# Antibody Fv replacements at a thiol-disulfide oxidoreductase interface

The target is a thiol-disulfide oxidoreductase from Actinomycetes, possibly one domain of a larger protein. Its site combines a cysteine-bearing loop with an acidic stretch and neighboring helices.

Target sequence: MRRGLMLNDGDCGFCMRTAALVPRLGVDIDASTIQEVDLAALGVDADRAQVEMPYVHPDGRVDYGHRAFAAILATGPLPWRAVSRVMTSRAVDPLARRAYHWVAANREKLPGGTPSCALPPAAG

Starting antibody Fv: VH: QVQLVESGGGVVQPGRSLRLSCAASGFTFSKYAMHWVRQAPGKGLEWVALIRDDGSQKYYADSVKGRFTISRDNSKNTVYLQVNTLRAEDTALYYCARRAKKGRGGSGYYLDYWGQGTLVTVSS VL: QSVLTQPPSVSAAPGQMVTISCSGSSSKIAVRLISWYQHLPGTAPKLLIYDNNKRPSGIPDRFSGSKSGTSVTLGITGLQTGDEADYYCGTFDSSLQAWVFGGGTKLTVL

Predicted complex (target, then binder):
């Protein structure tokens, strides 16, 4: 795999809307949805992918949520690489994680959100 | 109990229009993206159009762009296909199909329920 | 974009086994999810297999799916005359926001 792969939720209007903005950042990644690819073949945890956006690195490592977004920014221009380092710093990382999870839990209520954005039940 | 029933097909002259309908029952229609797929005589399946669960996004095959319009009325559990400027190559059996939404454990996109189809014949 | 290639026809006797292949021209197809549809003449198409190898409720276990590299295969064992139909593979391409179907395979049970 020559470029990392961002995997957003194709059923969620908010997620598709935010994913459409990512190319504007000048990052060097490919994009698809969790519904189009064989997650197990990529080493992606399917349950986790429903709540946290995965990013598959070129070497096959997988990051989720805010760390996935930080990894995506790290492929971009120098200002975004700096933001990536701040997001994953010891002081900021817990706050970024909480912010991400708040957005994920409320994404059906955010601009472009749809009922399909609601997280599935935790167990099934 | 999921049921999709298409209607509105018929024999028409080139350049004319029809409105196809697909009445849905047995599920919460407003939570599902819907598709139209057609089959010309002696040919395979050809995807025509999709509309997302809230009607916010619509997409079309290149062969029908600018001539066909997909819409839905979630209060009537119905998806529509307005087929304008009909050509001989539009002669086909038109199916509506439901796109499965994500569930626990993750799943890809697939068309899990289909209607019986409504025939459009474009004849001079 | 993606073109899904299927053999135009396959045939076998009742009780035998057949496989139907579906292959793409792109390396990205190796990680894509494929679904299979049965189309009996005069009826609605029916989902047989989703996510490469999963069966929906009501589909007998003699229908199976597998994947190797860029090729996905539908297997049918214990062939019955009622299996005579057209079979399509399909995938959704989000870059196009479009379904792509293979050309279809006509199964004849001799």
């Amino acid at each position: 795999m020559r470029r990392g792969l961002m995997l957003n939720d194709g059923d969620c209007g908010f997620c598709m809307r935010t994913a459409a903005l990512v190319p504007r950042l000048g990052v060097d990644i490919d994009a698809s949805t969790i519904q189009e690819v064989d997650l197990a073949a990529l080493g992606v945890d399917a349950d986790r992918a429903q709540v946290e956006m995965p990013y598959v690195h070129p070497d096959g490592r997988v990051d989720y949520g805010h760390r996935a977004f930080a990894a995506i920014l790290a492929t971009g221009p120098l200002p975004w690489r700096a933001v990536s380092r701040v997001m994953t710093s010891r002081a900021v990382d817990p706050l970024a994680r909480r912010a991400y999870h708040w957005v994920a839990a409320n994404r059906e209520k955010l601009p472009g959100g749809t009922p399909s954005c609601a997280l599935p039940p935790a167990a099934g | 109990q999921v049921q999709l029933v298409e209607s509105g097909g018929g024999v028409v002259q080139p350049g004319r229009s029809l409105r196809l309908s697909c009445a849905a029952s047995g599920f919460t229609f407003s939570k599902y993206a819907m598709h139209w797929v057609r089959q010309a005589p002696g040919k395979g399946l050809e995807w025509v159009a999709l509309i997302r669960d809230d009607g916010s996004q619509k997409y079309y095959a290149d062969s029908v762009k600018g001539r066909f319009t997909i819409s839905r009325d979630n209060s009537k559990n119905t998806v529509y296909l307005q087929v304008n400027t009909l050509r001989a190559e539009d002669t086909a059996l038109y199916y509506c199909a439901r796109r499965a939404k994500k569930g626990r454990g993750g799943s890809g996109y697939y068309l899990d329920y289909w209607g019986q189809g409504t025939l459009v014949t474009v004849s001079s | 974009q993606s073109v899904l290639t299927q053999p135009p026809s396959v045939s076998a006797a009742p009780g035998q086994m057949v496989t139907i292949s579906c292959s793409g021209s792109s390396s990205k197809i190796a990680v894509r999810l494929i679904s299979w549809y049965q189309h009996l003449p005069g009826t609605a198409p029916k989902l047989l297999i989703y996510d490469n190898n999963k069966r929906p409720s009501g589909i007998p276990d003699r229908f199976s799916g597998s994947k190797s590299g860029t090729s996905v295969t539908l297997g049918i064992t214990g062939l019955q005359t009622g299996d005579e139909a057209d079979y399509y593979c399909g995938t959704f391409d989000s870059s196009l926001q479009a379904w792509v179907f293979g050309g279809g395979t006509k199964l004849t049970v001799l």

All structures and binding outcomes here are computational predictions, and none has been measured. Numbering is sequential along each chain. Binder residues are labeled VH or VL, and unlabeled residues belong to the target.

In the starting model, VH Arg52, VH Arg99 and VH Tyr109 surround Asp11, while the VL loops lie along Glu36 to Asp38. Each trial modifies the best design so far, and only improvements are carried forward.

## The loops facing Gln35 and Glu36

Trial 1 changes VL lysine 28 to glycine and VL serine 94 to asparagine. The lysine grazes Asp30, and the serine hydrogen bonds to Glu36 through both backbone and side chain. Upon these replacements, the complex is predicted to form less readily. No reliable pose emerges, so neither replacement can be singled out.

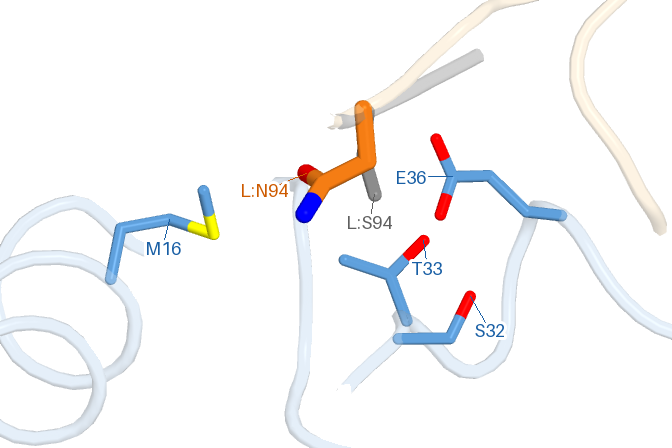
VL serine 94 to asparagine is shown with the old side chain in gray, the new one in orange, and target Met16, Ser32, Thr33 and Glu36 in blue. Each close-up shows one of several predicted models, with close polar atoms joined by dashes; some don't hold up in repeat predictions, and the text doesn't count them.

Trial 2 changes VH glycine 108, which lightly contacts Gln35, to glutamine. With glutamine in place, predicted binding is weaker than for the starting design. The pose is uncertain, but a long side chain may fit poorly in this part of CDR-H3.

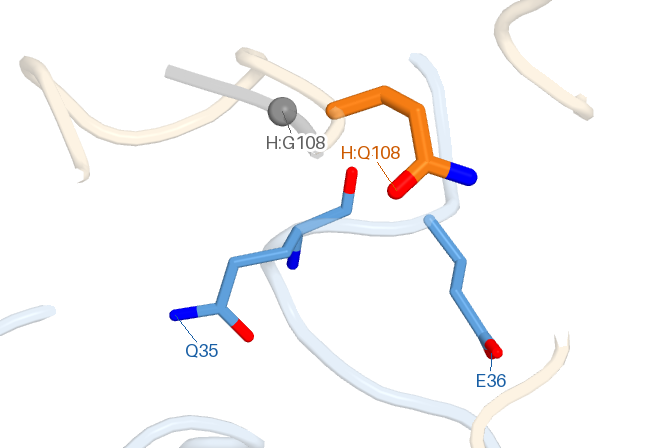
VH glycine 108 to glutamine is shown with target Gln35 and Glu36.

Trial 3 changes VH glycine 108 to proline, VL asparagine 52 to aspartate and VL phenylalanine 92 to valine. The first two skim Gln35 and Asp38, respectively, and the phenylalanine rests against Glu36. Modelled binding worsens greatly, with no dependable pose. Backbone restriction, charge repulsion and altered packing are all possible causes.

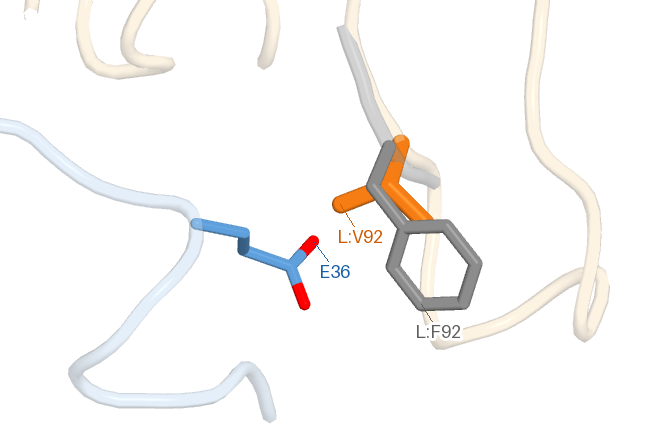
VL phenylalanine 92 to valine is shown with target Glu36.

## The rim and the Asp38 region

Trial 4 changes VH arginine 104 to serine and VL lysine 28 to isoleucine. The arginine brushes Gln50, Ala123 and Gly124, and the lysine just reaches Asp30. Predicted binding goes down. The isoleucine settles against Asp30 while the serine makes no lasting contact. Nonpolar packing beside a carboxylate may offer little in exchange for two positive charges.

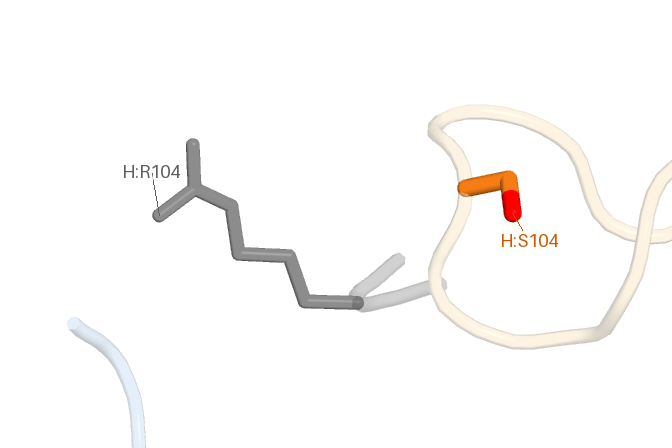
VH arginine 104 to serine is shown with the old binder laid onto the new pose.

Trial 5 changes VL arginine 32 to lysine and VL asparagine 52 to isoleucine. The arginine forms a salt bridge with Glu36, and the asparagine grazes Asp38. Once both replacements are made, the binder is expected to hold the target more loosely. Lysine keeps the salt bridge and isoleucine lies against Asp38, so the contacts do not readily explain the decline.

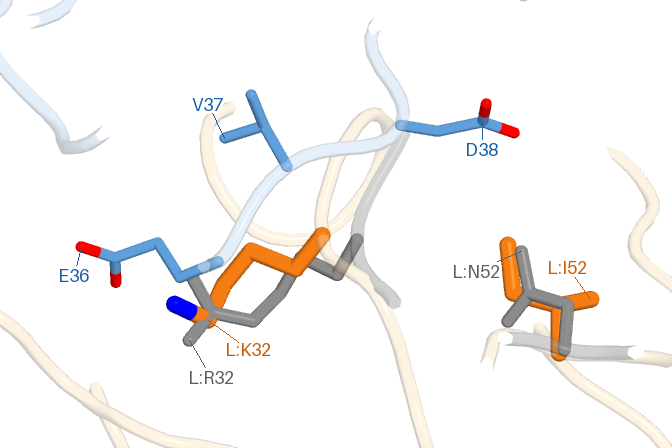
VL arginine 32 to lysine and VL asparagine 52 to isoleucine are shown with target Glu36, Val37 and Asp38.

## Between Asp11 and Gln35

Trial 6 changes VH tyrosine 109 to serine, VL valine 31 to arginine and VL asparagine 52 to histidine. The tyrosine packs against and hydrogen bonds with Gly10, Asp11 and Gln35. The valine touches Leu42 and shares a backbone hydrogen bond with Asp38, which the asparagine skims. Relative to the best design so far, computed binding deteriorates sharply, and the pose is unresolved. Losing the ring or placing a charge beside Leu42 could contribute.

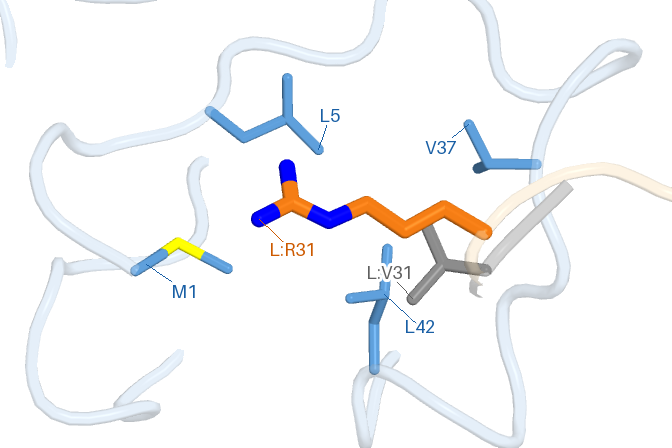
VL valine 31 to arginine is shown with target Met1, Leu5, Val37 and Leu42.

Trial 7 changes VH tyrosine 109, with its contacts to Gly10, Asp11 and Gln35, to tryptophan. Upon this replacement, the complex is predicted to form more readily, and the variant becomes the best design so far. Tryptophan keeps that packing and a hydrogen bond to Asp11, and also reaches Thr33 and Glu36. The broader ring probably bridges the two target segments better, although the hydrogen bonds to the target backbone are absent in this model.

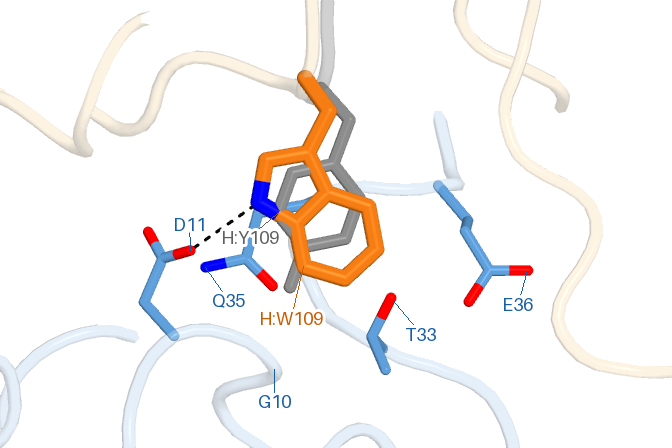
VH tyrosine 109 to tryptophan is shown with target Gly10, Asp11, Thr33, Gln35 and Glu36.

## The acidic stretch and CDR-H2

Trial 8 changes VH glycine 105 to threonine and VL leucine 33 to phenylalanine. The glycine brushes Ala46 and Asp47, while the leucine lies along Glu36, Val37 and Asp38 and pairs with the Glu36 backbone. With both in place, predicted binding is much weaker. Phenylalanine preserves the leucine's contacts and threonine adds only a light touch on Gln50, leaving the large loss unexplained.

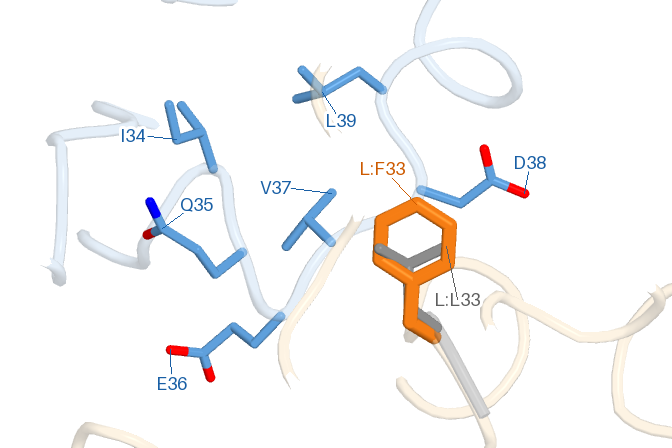
VL leucine 33 to phenylalanine is shown with target Ile34 through Leu39.

Trial 9 changes VH aspartate 53 to tyrosine, VH arginine 104 to lysine and VL phenylalanine 92 to tryptophan. The aspartate hydrogen bonds to Ser116, the arginine grazes Gln50, and the phenylalanine meets Glu36. Modelled binding worsens markedly. No reliable pose is found, though two enlarged side chains may crowd the interface.

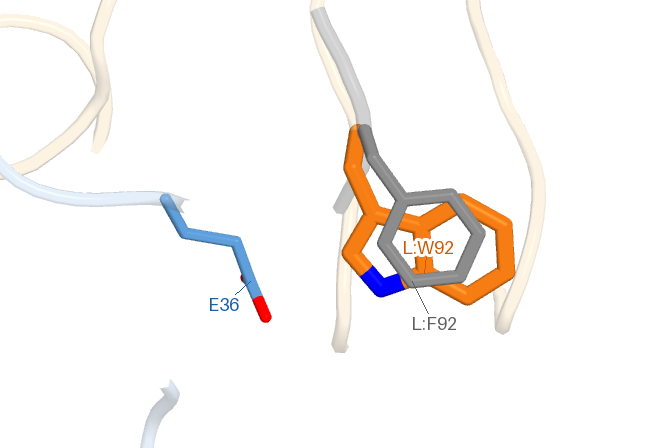
VL phenylalanine 92 to tryptophan is shown by target Glu36, with the variant laid onto the earlier pose.

Trial 10 changes VL arginine 32, the salt-bridge partner of Glu36, to leucine. Predicted binding goes down. Leucine only skims Glu36 and Asp38, and VL Asp93 no longer sits near the like-charged Glu36. In these surroundings, losing the salt bridge apparently outweighs any relief from repulsion.

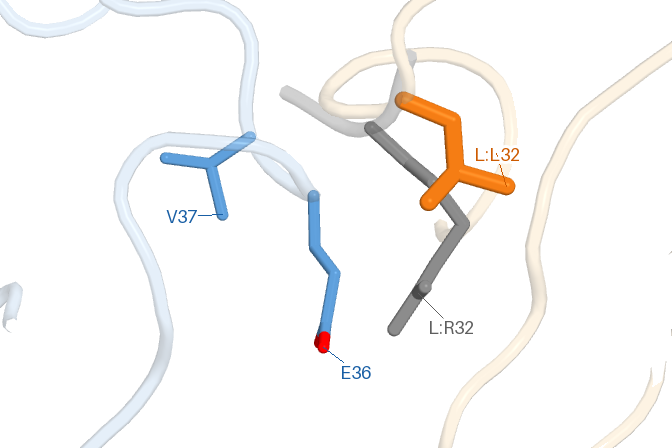
VL arginine 32 to leucine is shown with target Glu36 and Val37.

Trial 11 changes VH arginine 52 to glycine, VL phenylalanine 92 to lysine and VL aspartate 93 to asparagine. The arginine hydrogen bonds to the backbone of Gly10 and Asp11, and both VL residues adjoin Glu36. Once these are replaced, the binder is expected to hold the target far more loosely. The pose is uncertain, and removal of the arginine's hydrogen bonds is one plausible contributor.

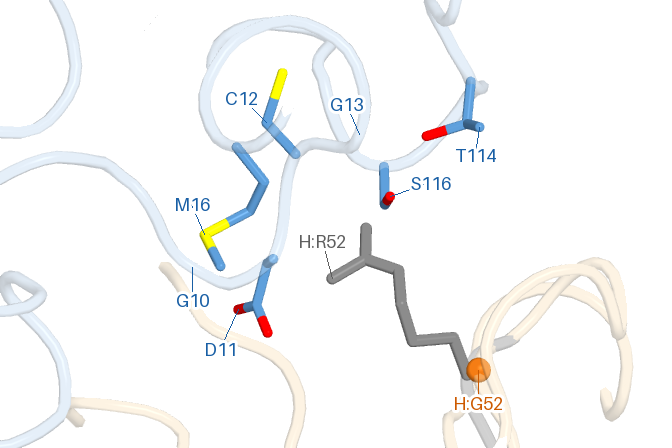
VH arginine 52 to glycine is shown by target Gly10 through Gly13, Met16, Thr114 and Ser116, with the variant laid onto the earlier pose.

Trial 12 changes VL phenylalanine 92, which rests against Glu36, to isoleucine. Relative to the best design so far, computed binding deteriorates severely. Isoleucine still meets Glu36, but that residue loses its salt bridge with VL Arg32, its hydrogen bond from the VL Ser94 backbone and its proximity to VL Asp93. A side chain branched near the backbone may disturb this polar network.

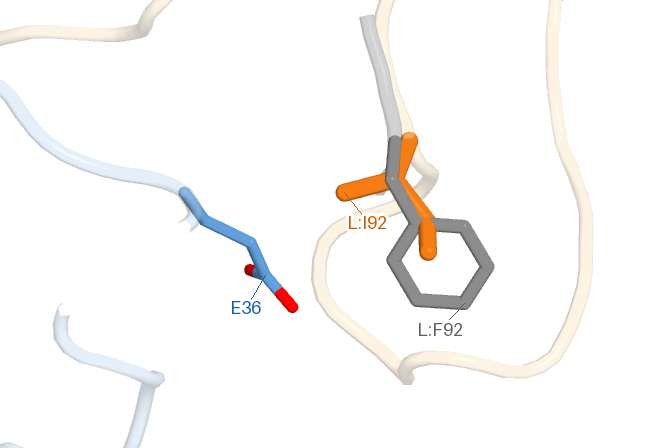
VL phenylalanine 92 to isoleucine is shown with target Glu36.

## The helical flank and CDR-L1

Trial 13 changes VH aspartate 53 to leucine, VH glycine 105 to leucine and VL leucine 33 to histidine. The aspartate bonds to Ser116, the glycine brushes Ala46 and Asp47, and the original leucine lines Glu36 to Asp38. Upon these replacements, the complex is predicted to form far less readily. Without a dependable pose, the cause remains open.

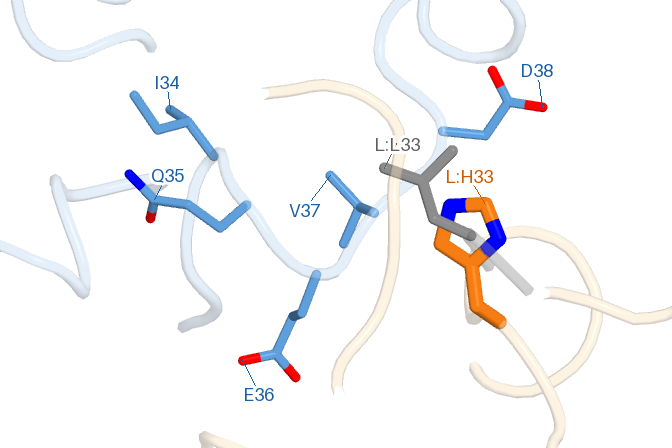
VL leucine 33 to histidine is shown with target Ile34 through Asp38.

Trial 14 changes VH glycine 106 to isoleucine and VL valine 31 to isoleucine. The glycine just reaches Ala46, and the valine contacts Leu42 and the Asp38 backbone. With both in place, predicted binding is stronger, and the pair is carried forward. VH Ile106 nestles among Ile34, Gln35, Leu39, Ala46 and Gln50, and VL Ile31 adds Val37 to the valine's contacts, while VH Asp54 loses contact with Thr114. Fuller coverage of nonpolar surface probably helps, though the two contributions cannot be separated.

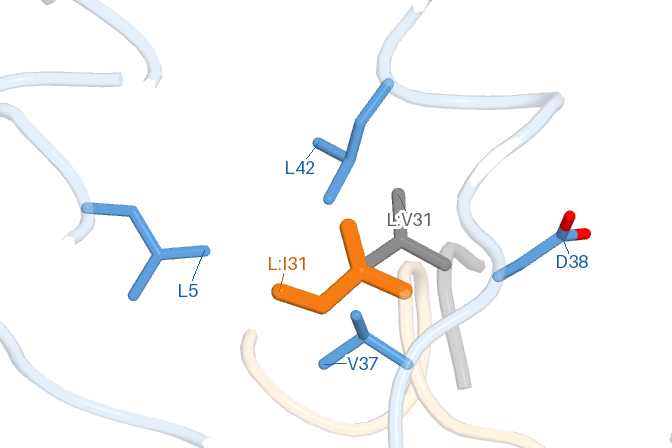
VL valine 31 to isoleucine is shown with target Leu5, Val37, Asp38 and Leu42.

## CDR-L3 and Glu36

Trial 15 changes VL asparagine 52 to phenylalanine and VL serine 94 to glycine. The asparagine grazes Asp38, and the serine hydrogen bonds to Glu36. Modelled binding worsens greatly, with no reliable pose. The missing hydroxyl, a more flexible loop or added bulk near Asp38 could each matter.

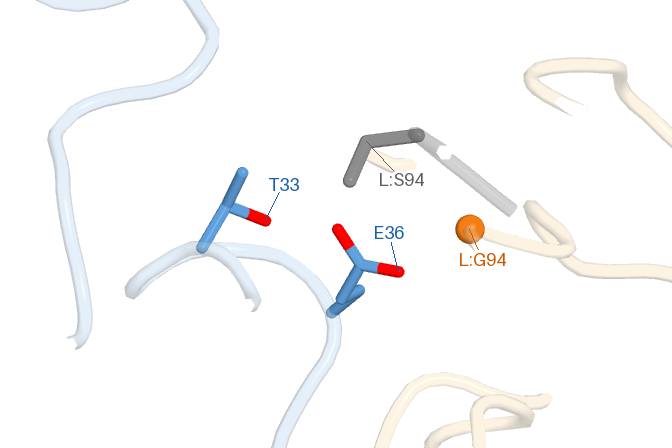
VL serine 94 to glycine is shown by target Thr33 and Glu36, with the variant laid onto the earlier pose.

Trial 16 changes VH glycine 108 to serine, VL arginine 32 to leucine and VL phenylalanine 92 to serine. At this stage the glycine has no stable contact, the arginine pairs with Glu36, and the phenylalanine only skims it. Predicted binding goes up, and all three are kept. VL Ser92 hydrogen bonds to Glu36, VL Leu32 packs against it, and VH Ser108 brushes Gln35. VL Gln97 gains contact with Met16, and VL Asp93 is no longer close to Glu36. The same leucine is unfavorable alone in trial 10, so the new hydroxyl at VL 92 may supply the polar partner that Glu36 otherwise loses.

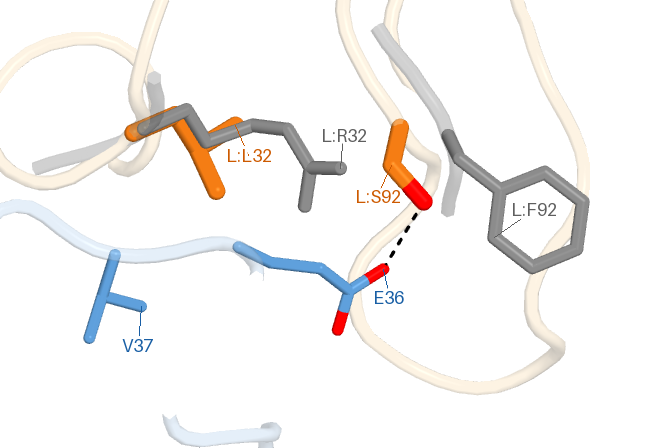
VL arginine 32 to leucine and VL phenylalanine 92 to serine are shown with target Glu36 and Val37.

## The whole interface

The design from trial 16 is the best overall, with predicted binding far better than at the start. It carries VH Ile106, VH Ser108, VH Trp109, VL Ile31, VL Leu32 and VL Ser92.

Final sequence: VH: QVQLVESGGGVVQPGRSLRLSCAASGFTFSKYAMHWVRQAPGKGLEWVALIRDDGSQKYYADSVKGRFTISRDNSKNTVYLQVNTLRAEDTALYYCARRAKKGRGISSWYLDYWGQGTLVTVSS VL: QSVLTQPPSVSAAPGQMVTISCSGSSSKIAILLISWYQHLPGTAPKLLIYDNNKRPSGIPDRFSGSKSGTSVTLGITGLQTGDEADYYCGTSDSSLQAWVFGGGTKLTVL

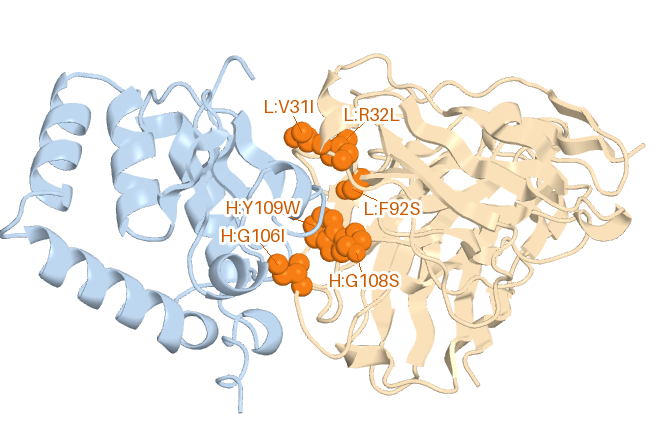
The final complex is shown with the target in pale blue, the binder in pale orange, and side chains that differ from the start as orange spheres.

The predictions favor arginines at VH 52 and VH 99 to engage Asp11, and a broad aromatic ring at VH 109 spanning that loop and the Thr33 to Glu36 segment. They also favor aliphatic side chains at VH 106 and VL 31, tested as a pair, against the helical flank. Leucine suits VL 33, whose backbone, like that of VL 31, hydrogen bonds to the target's. Glu36 appears to need a polar partner, either arginine at VL 32 or, in the best design, serine at VL 92 alongside leucine at VL 32.

The predictions disfavor glutamine at VH 108, isoleucine at VL 92 and removing the Glu36 salt bridge without compensation. Rings at VL 33 and replacements of VH Asp53, VL Asn52 or VL Ser94 also merit caution, although they are tested only in combination with other changes.